Reading a nanobody's interface with an N-acetyltransferase

The nanobody covers a surface of beta strands and neighbouring loops on an N-acetyltransferase from Bacillota, where aromatic and aliphatic side chains lie among acidic ones and exposed backbone. All structures and outcomes here come from computational modelling, and real binding may differ.

Target sequence: MNEIQHIDKQFIIGEIEHPKAFLSYFESGDKEISIDHTVVSPELRGQGIAKQLVDEAVKYAKAHDLKIVPICSYVRKVIEATPEYHDVLVK

Starting nanobody: EVQLVESGGGLVQPGGSLRLSCAASGSDFIPLSMAWYRQAPGKGRELVAGINDDGNTVYADSVKGRFTISRDNAKNTLYLQMNSLRPEDTAVYYCAFLLLRRGTLAARYYWGQGTLVTVSS

The predicted pose of the binder on its target:
């Protein structure tokens, strides 16, 4: 199981200088983050890694009372398809 | 080393228009996401608009319908067309790029130094 690290406004799997996967965001307002990119290396595809990164970002948002603007189309699709995540979504 | 340089700021009357540009120097990166932020005196920095490499955009509610973000990937340049400007749009505008180091999945955010926009009679 790959451990997710939260550093430098990213959730990363792998070494910080050689990531195998990441989800990136930027702070876009008071109590709001915008998730702009999700990347998974080919060797990790098909293992649900991108979904795990979204889950971790939502967990972080809930823990810090943040809302999410999903600029990344994959993240938008996941959050819209997951009713329990709708509380953090900014339309 | 990467540097982001904003331009196009200035003084404009309410109802006027300005076009901001932000150019990235350097050759060893791939731009993934680009955004404009602004900071008015005494306030925190806030997102104005963002655009990712898929062309998906986000706008702050206060600028929707008035501002348009765009990017020119051949020139590594970000634009912000600002129409129907209001006094509350007065701020220093900053660009920010998420840049991926070529050949890796290592990405970092880079910020420009800012360009001042003043909307006043």
């Amino acid at each position: 199981m790959n451990e997710i690290q939260h550093i430098d406004k990213q959730f990363i799997i792998g070494e910080i200088e050689h990531p195998k996967a990441f989800l990136s965001y930027f702070e876009s307002g008071d109590k709001e983050i915008s998730i702009d990119h999700t990347v998974v290396s080919p060797e990790l595809r098909g293992q649900g890694i991108a979904k795990q990164l979204v889950d971790e970002a939502v967990k972080y948002a809930k823990a810090h009372d943040l809302k999410i603007v999903p600029i990344c189309s994959y993240v938008r699709k996941v959050i819209e398809a997951t009713p329990e995540y709708h509380d953090v979504l900014v339309k | 080393e990467v540097q982001l340089v904003e331009s196009g700021g200035g003084l404009v009357q309410p109802g006027g228009s300005l076009r901001l540009s932000c150019a990235a120097s350097g050759s060893d990166f791939i731009p993934l996401s680009m955004a404009w932020y602004r900071q008015a005196p005494g306030k925190g920095r806030e997102l104005v608009a963002g655009i990712n490499d898929d062309g998906n955009t986000v706008y702050a509610d206060s600028v929707k319908g008035r501002f348009t973000i765009s990017r020119d990937n051949a020139k590594n340049t970000l634009y912000l067309q600002m129409n129907s400007l209001r006094p509350e749009d007065t701020a220093v505008y900053y660009c920010a790029f998420l840049l991926l180091r070529r050949g890796t999945l290592a990405a970092r955010y880079y910020w420009g130094q800012g360009t001042l926009v003043t909307v006043s009679s």

Residues are numbered sequentially along each chain, not by an antibody scheme. Every substitution is in the nanobody, and each variant is built on and compared with the baseline, the best design so far.

What does Ser33Lys + Val58Leu do, in CDR1 and CDR2? Prediction: it destabilizes the complex, and no reliable pose emerges. Ser33 hydrogen-bonds to the target's Asp36, while Val58 rests on the target's Val69 and Ile71. Lysine could complement the aspartate's charge, but both replacements are larger and either may crowd the interface.

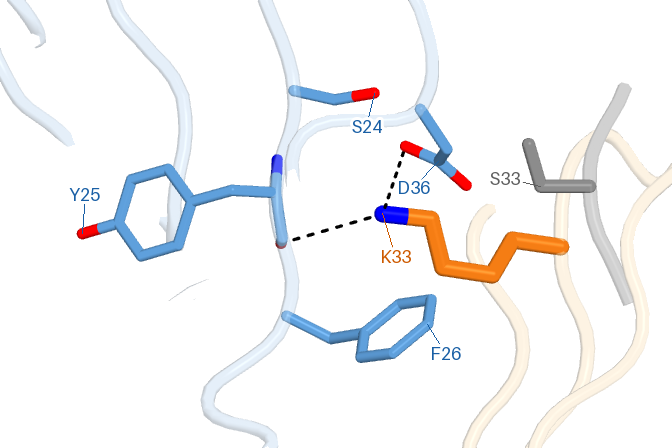
Ser33Lys near target Ser24, Tyr25, Phe26 and Asp36, with the old side chain gray, the new one orange and target residues blue. Dashes in these pictures mark polar contacts in a single prediction; only those that persist from model to model count as bonds in the text.

How does Asp53Ser fare in CDR2? Prediction: the complex is stabilized. Aspartate lies against the target's His37, whereas serine hydrogen-bonds to it through both side chain and backbone. The nanobody's Leu32 also gains contact with target Phe22, suggesting that the smaller, neutral residue permits a closer fit. This becomes the baseline.

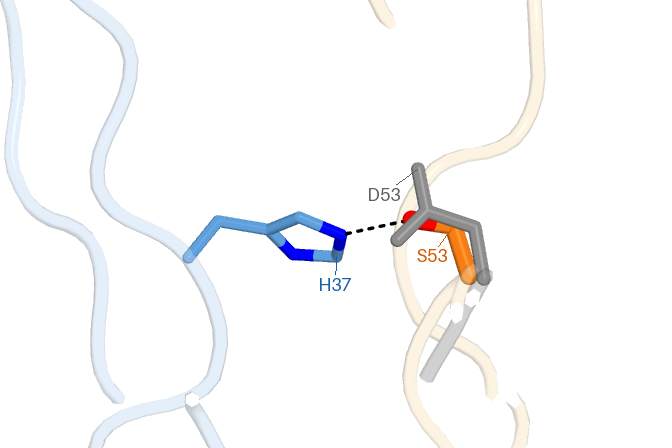
Asp53Ser beside target His37.

What about Leu100Met + Ala106Lys in CDR3? Prediction: the pair stabilizes the complex and is carried forward. Methionine keeps leucine's contact with target Phe22. Alanine touches only the target's Pro19, but lysine also forms a salt bridge with Glu17 and a hydrogen bond to the Ile16 backbone. That reach into an acidic loop plausibly helps, though neither substitution is tested alone.

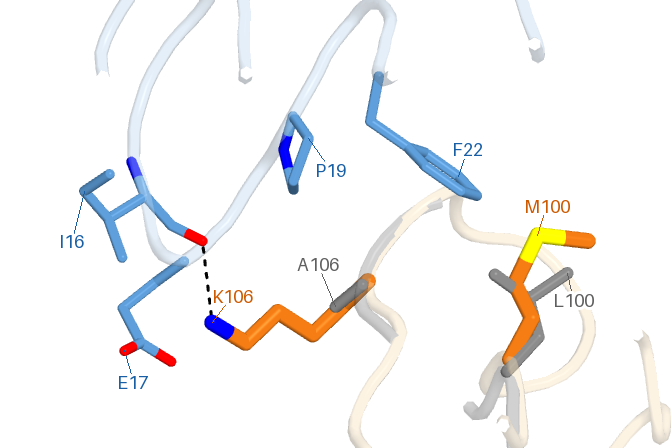
Leu100Met and Ala106Lys with target Ile16, Glu17, Pro19 and Phe22.

What follows from Leu32Arg + Asp54Leu, in CDR1 and CDR2? Prediction: strong destabilization, with no dependable placement of the nanobody. Leu32 nestles against the target's Phe22 and His37, while Asp54 has no steady partner. A charge on that aromatic patch may be costly, but the leucine at 54 could also contribute.

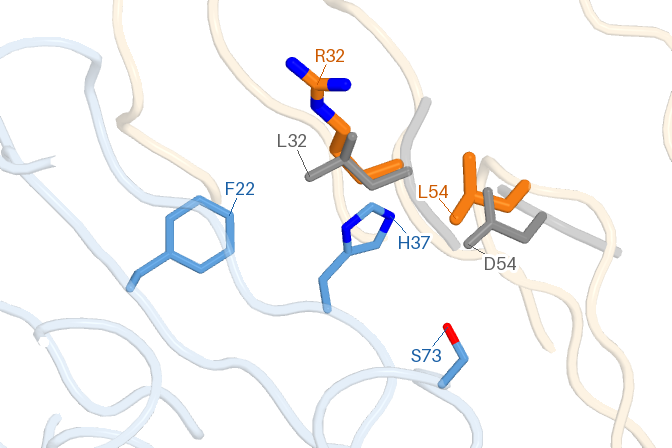
Leu32Arg and Asp54Leu near target Phe22, His37 and Ser73.

Suppose we restore the starting residues with Ser53Asp + Lys106Ala? Prediction: this destabilizes the complex. Aspartate still hydrogen-bonds to target His37, though no longer through its backbone, and alanine merely grazes the loop that lysine holds. The nanobody's Asn52 also loses its bond to the target's Ile71 backbone.

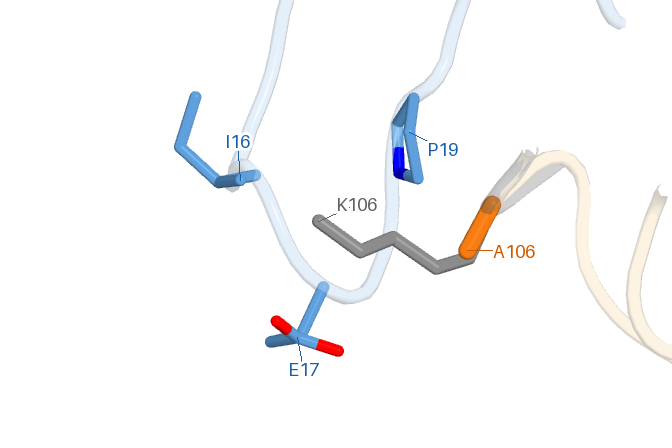
Lys106Ala beside target Ile16, Glu17 and Pro19.

What happens with Asn52Met + Tyr109Met, in CDR2 and CDR3? Prediction: the complex is greatly destabilized, and its arrangement becomes uncertain. Asn52 hydrogen-bonds to the target backbone at Asp36 and Ile71, and Tyr109 does so at Tyr25. Methionine's side chain offers no comparable bonding, but this variant cannot tell us which loss matters.

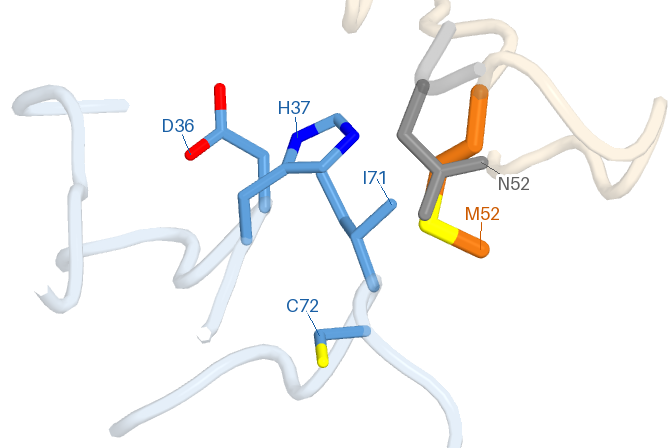
Asn52Met near target Asp36, His37, Ile71 and Cys72.

And Ser33Asn by itself? Prediction: it strongly destabilizes the complex. Asparagine keeps the bond to target Asp36 and also touches Phe26. Yet the nanobody's Tyr37, Ser53 and Lys106 lose backbone-mediated bonds with the target's Glu27, His37 and Ile16, respectively. A little extra bulk here appears to disturb the whole interface.

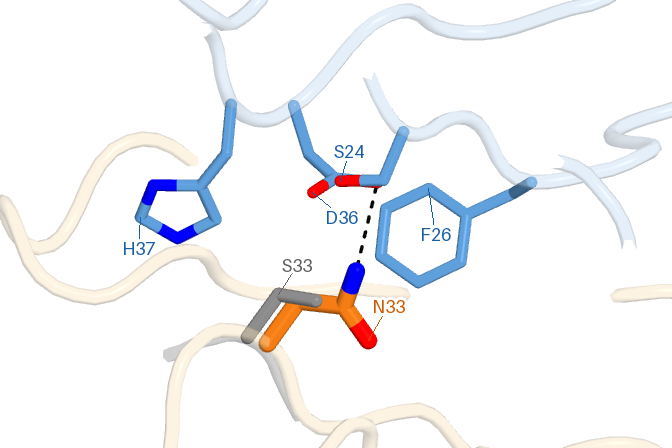
Ser33Asn among target Ser24, Phe26, Asp36 and His37.

How does Ser53Asp + Lys106Val compare? Prediction: the complex is destabilized. Valine contacts target Pro19 but cannot supply lysine's salt bridge or hydrogen bond, and position 53 loses its backbone bond to target His37. Since aspartate is already known to fare worse there than serine, valine's share of the cost is unclear.

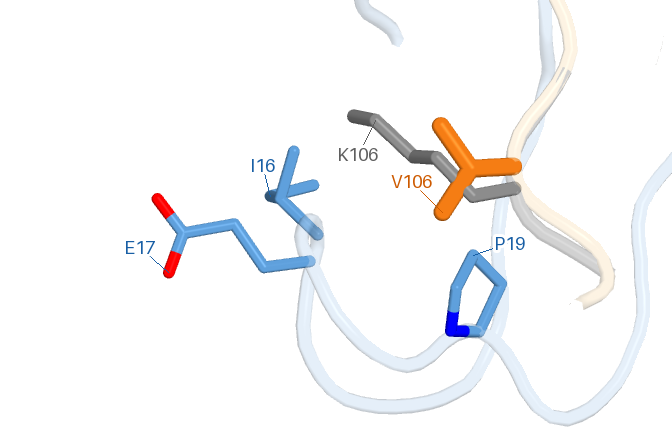
Lys106Val beside target Ile16, Glu17 and Pro19.

What does Asp54Glu do in CDR2? Prediction: it stabilizes the complex, giving a new baseline. Aspartate has no lasting contact, while glutamate hydrogen-bonds to the side chain and backbone of the target's helical Ser73. The charge is unchanged, so the extra reach probably explains the gain, even as nanobody Ser53 gives up its backbone bond to target His37.

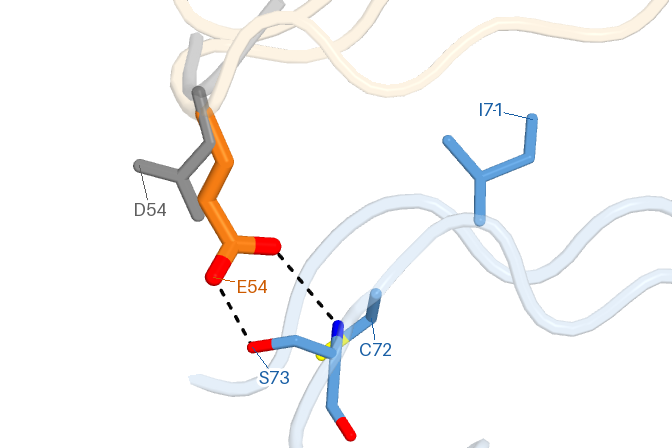
Asp54Glu near target Ile71, Cys72 and Ser73.

Now what of Phe29Tyr + Tyr109Met, in CDR1 and CDR3? Prediction: the complex is stabilized, and both are kept. Neither residue at 29 steadily touches the target. Methionine surrenders Tyr109's contacts with target Lys9, Tyr25, Phe26 and Asp36, and nanobody Tyr37 loses its bond to the target's Glu27 backbone. The contacts do not explain this gain, but they show that Tyr109 is dispensable here.

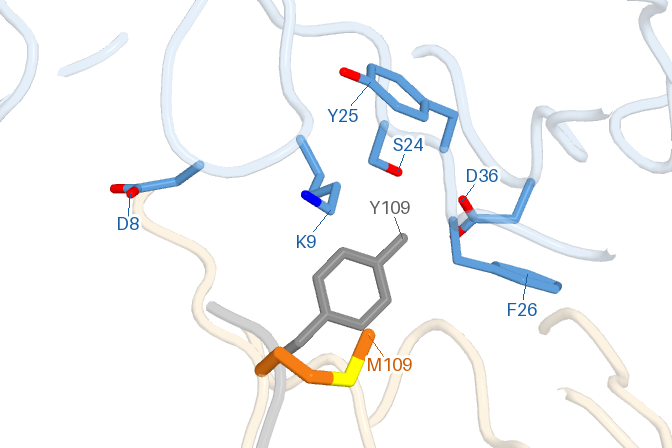
Tyr109Met near target Asp8, Lys9, Ser24, Tyr25, Phe26 and Asp36.

What is the effect of Arg108Lys in CDR3? Prediction: stability is essentially unchanged, and the baseline stays. Arginine forms a salt bridge with target Glu17, while lysine finds no regular partner. That bridge seems to add little, perhaps because the nanobody's Lys106 already engages the same glutamate.

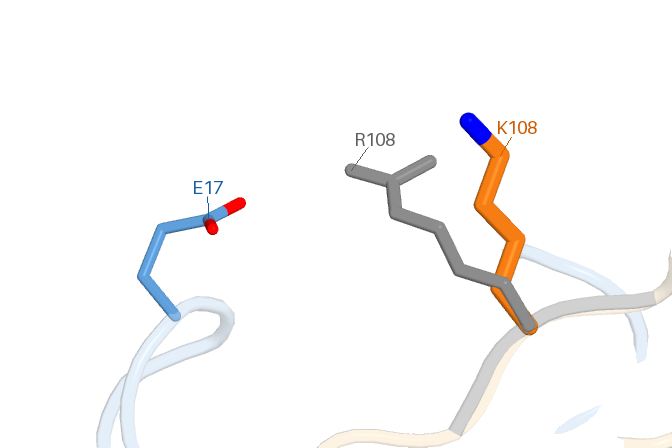
Arg108Lys beside target Glu17.

How about Ser33Asp? Prediction: severe destabilization, leaving no trustworthy pose. Serine's hydroxyl can donate a hydrogen bond to target Asp36. Aspartate normally cannot, and it brings both added bulk and a like charge, which probably compound each other.

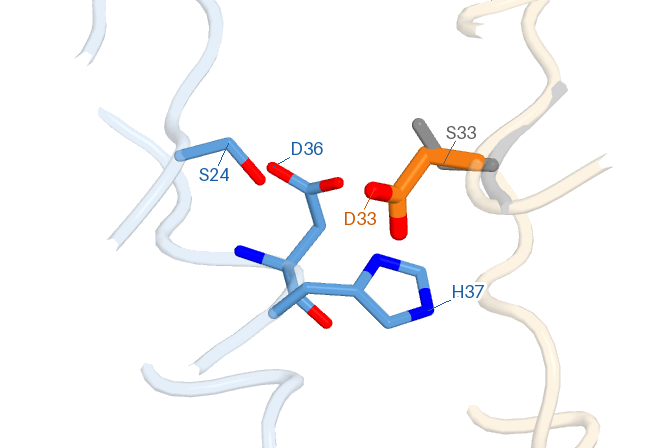
Ser33Asp, laid onto the earlier design's pose, near target Ser24, Asp36 and His37.

What does Asn52Ile bring? Prediction: the complex is strongly destabilized. Isoleucine rests on the target's Phe26 and Ile71 but forfeits the amide's bonds to the target backbone. Next door, the nanobody's Ser53 loses its bond to target His37, and Glu54 its bond to the Ser73 backbone. Asparagine may therefore position this whole stretch of CDR2.

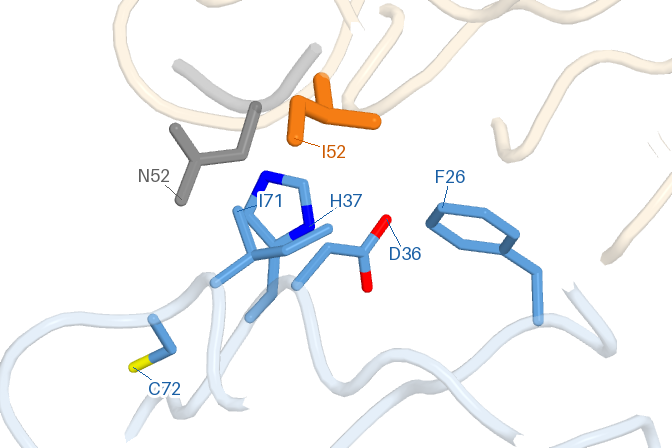
Asn52Ile among target Phe26, Asp36, His37, Ile71 and Cys72.

What comes of Gly50Ser + Val58Ile in CDR2? Prediction: together they destabilize the complex substantially. Serine presses on target Phe26, which glycine only brushes, and isoleucine keeps Phe26 while trading Val69 for Ile71. The nanobody's Asn52 and Asn56 lose packing against target Asp36 and Ile71, respectively. Either enlargement might be wedging the surfaces apart.

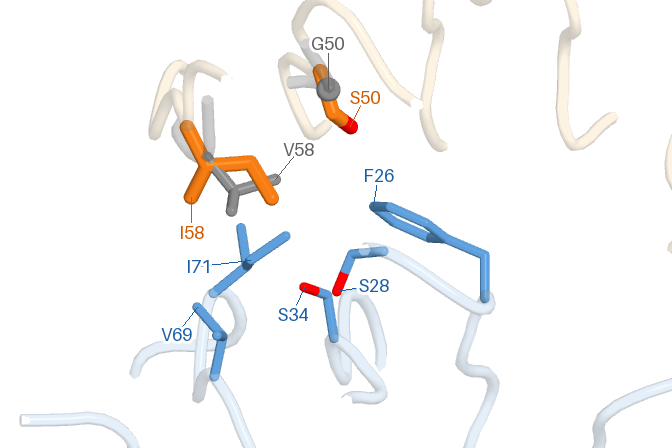
Gly50Ser and Val58Ile with target Phe26, Ser28, Ser34, Val69 and Ile71.

Where does Asn52Tyr leave us? Prediction: with a destabilized complex. The ring lies against the target's Phe26, Asp36 and Ile71, but asparagine's bonds to the backbone vanish. Nanobody Ser53 picks up bonds to target Asp36 while Ser33 loses its hold there. New packing again seems a poor exchange for the amide.

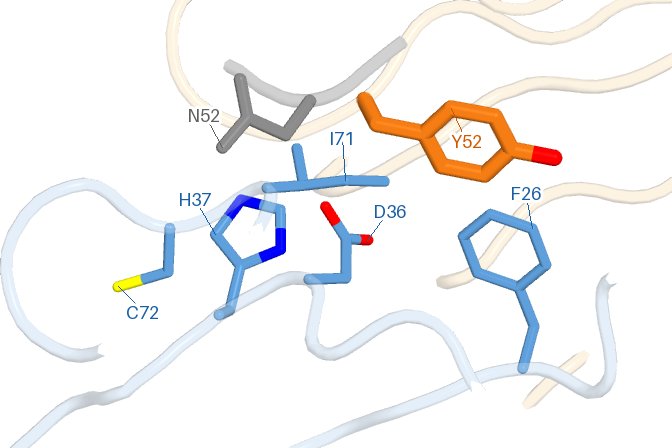
Asn52Tyr among target Phe26, Asp36, His37, Ile71 and Cys72.

What should we expect from Ser33Tyr + Glu54Ser? Prediction: the complex is heavily destabilized, and no clear binding mode results. A large ring replaces the small partner of target Asp36, and serine is probably too short to reach target Ser73 as glutamate does. Both could contribute.

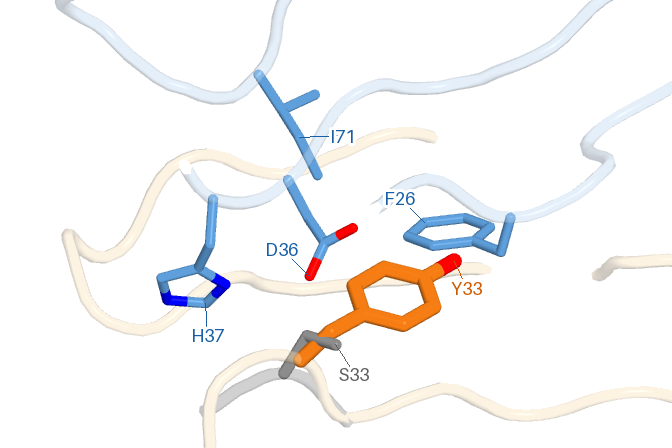
Ser33Tyr, laid onto the earlier design's pose, near target Phe26, Asp36, His37 and Ile71.

How does Ser53Asn + Thr57Val fare in CDR2? Prediction: it destabilizes the complex. Asparagine keeps a hydrogen bond to target His37 and adds packing, while valine, like threonine, only skims target Ile71. The contacts reveal no obvious cause, although aspartate's showing at 53 is consistent with a preference for something smaller.

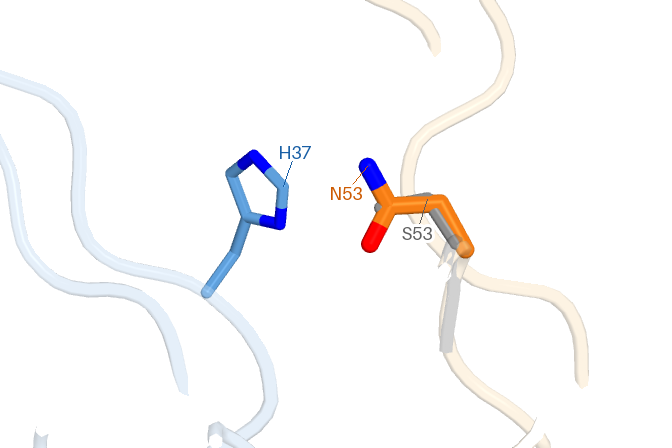
Ser53Asn beside target His37.

The best design carries Phe29Tyr + Asp53Ser + Asp54Glu + Leu100Met + Ala106Lys + Tyr109Met. It is predicted to form a far more stable complex than the starting nanobody, with a confidently modelled interface.

Final nanobody: EVQLVESGGGLVQPGGSLRLSCAASGSDYIPLSMAWYRQAPGKGRELVAGINSEGNTVYADSVKGRFTISRDNAKNTLYLQMNSLRPEDTAVYYCAFLLMRRGTLKARMYWGQGTLVTVSS

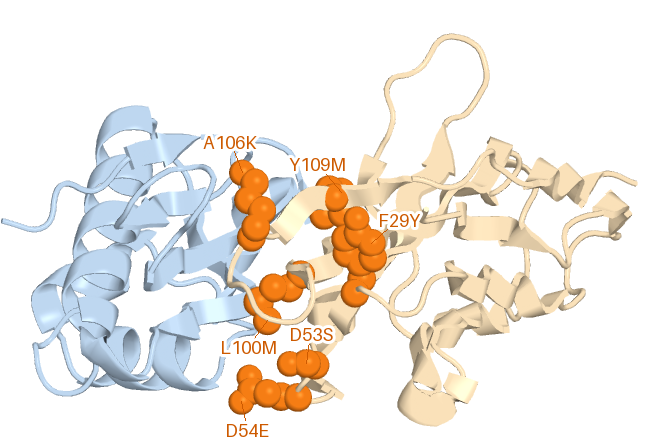
The whole final complex, with the target pale blue, the nanobody pale orange and side chains that differ from the start as orange spheres.

So what does this target want from a binder? The predictions favor compact polar side chains around the target's Asp36, His37 and Ile71: nanobody Ser33 for the Asp36 carboxylate, Asn52 for exposed backbone and Ser53 for the histidine. Where partners lie farther off, they favor reach, with Glu54 meeting target Ser73 and, on less direct evidence, Lys106 meeting target Glu17.

Around this polar centre, the models retain hydrophobic packing: nanobody Leu32 and Met100 on target Phe22, Leu47 and Val58 on target Phe26, and Leu105, never varied, across target Pro19, Phe22 and Val39. The contacts of nanobody Tyr109 and Arg108 appear optional.

The predictions argue against anything larger than serine at 33 and against replacing the amide at 52 with a hydrophobic or aromatic group. From paired substitutions only, they also caution against charge at 32 and added bulk at 50 or 58. On this surface, an extra contact appears worthwhile only if the surrounding fit survives.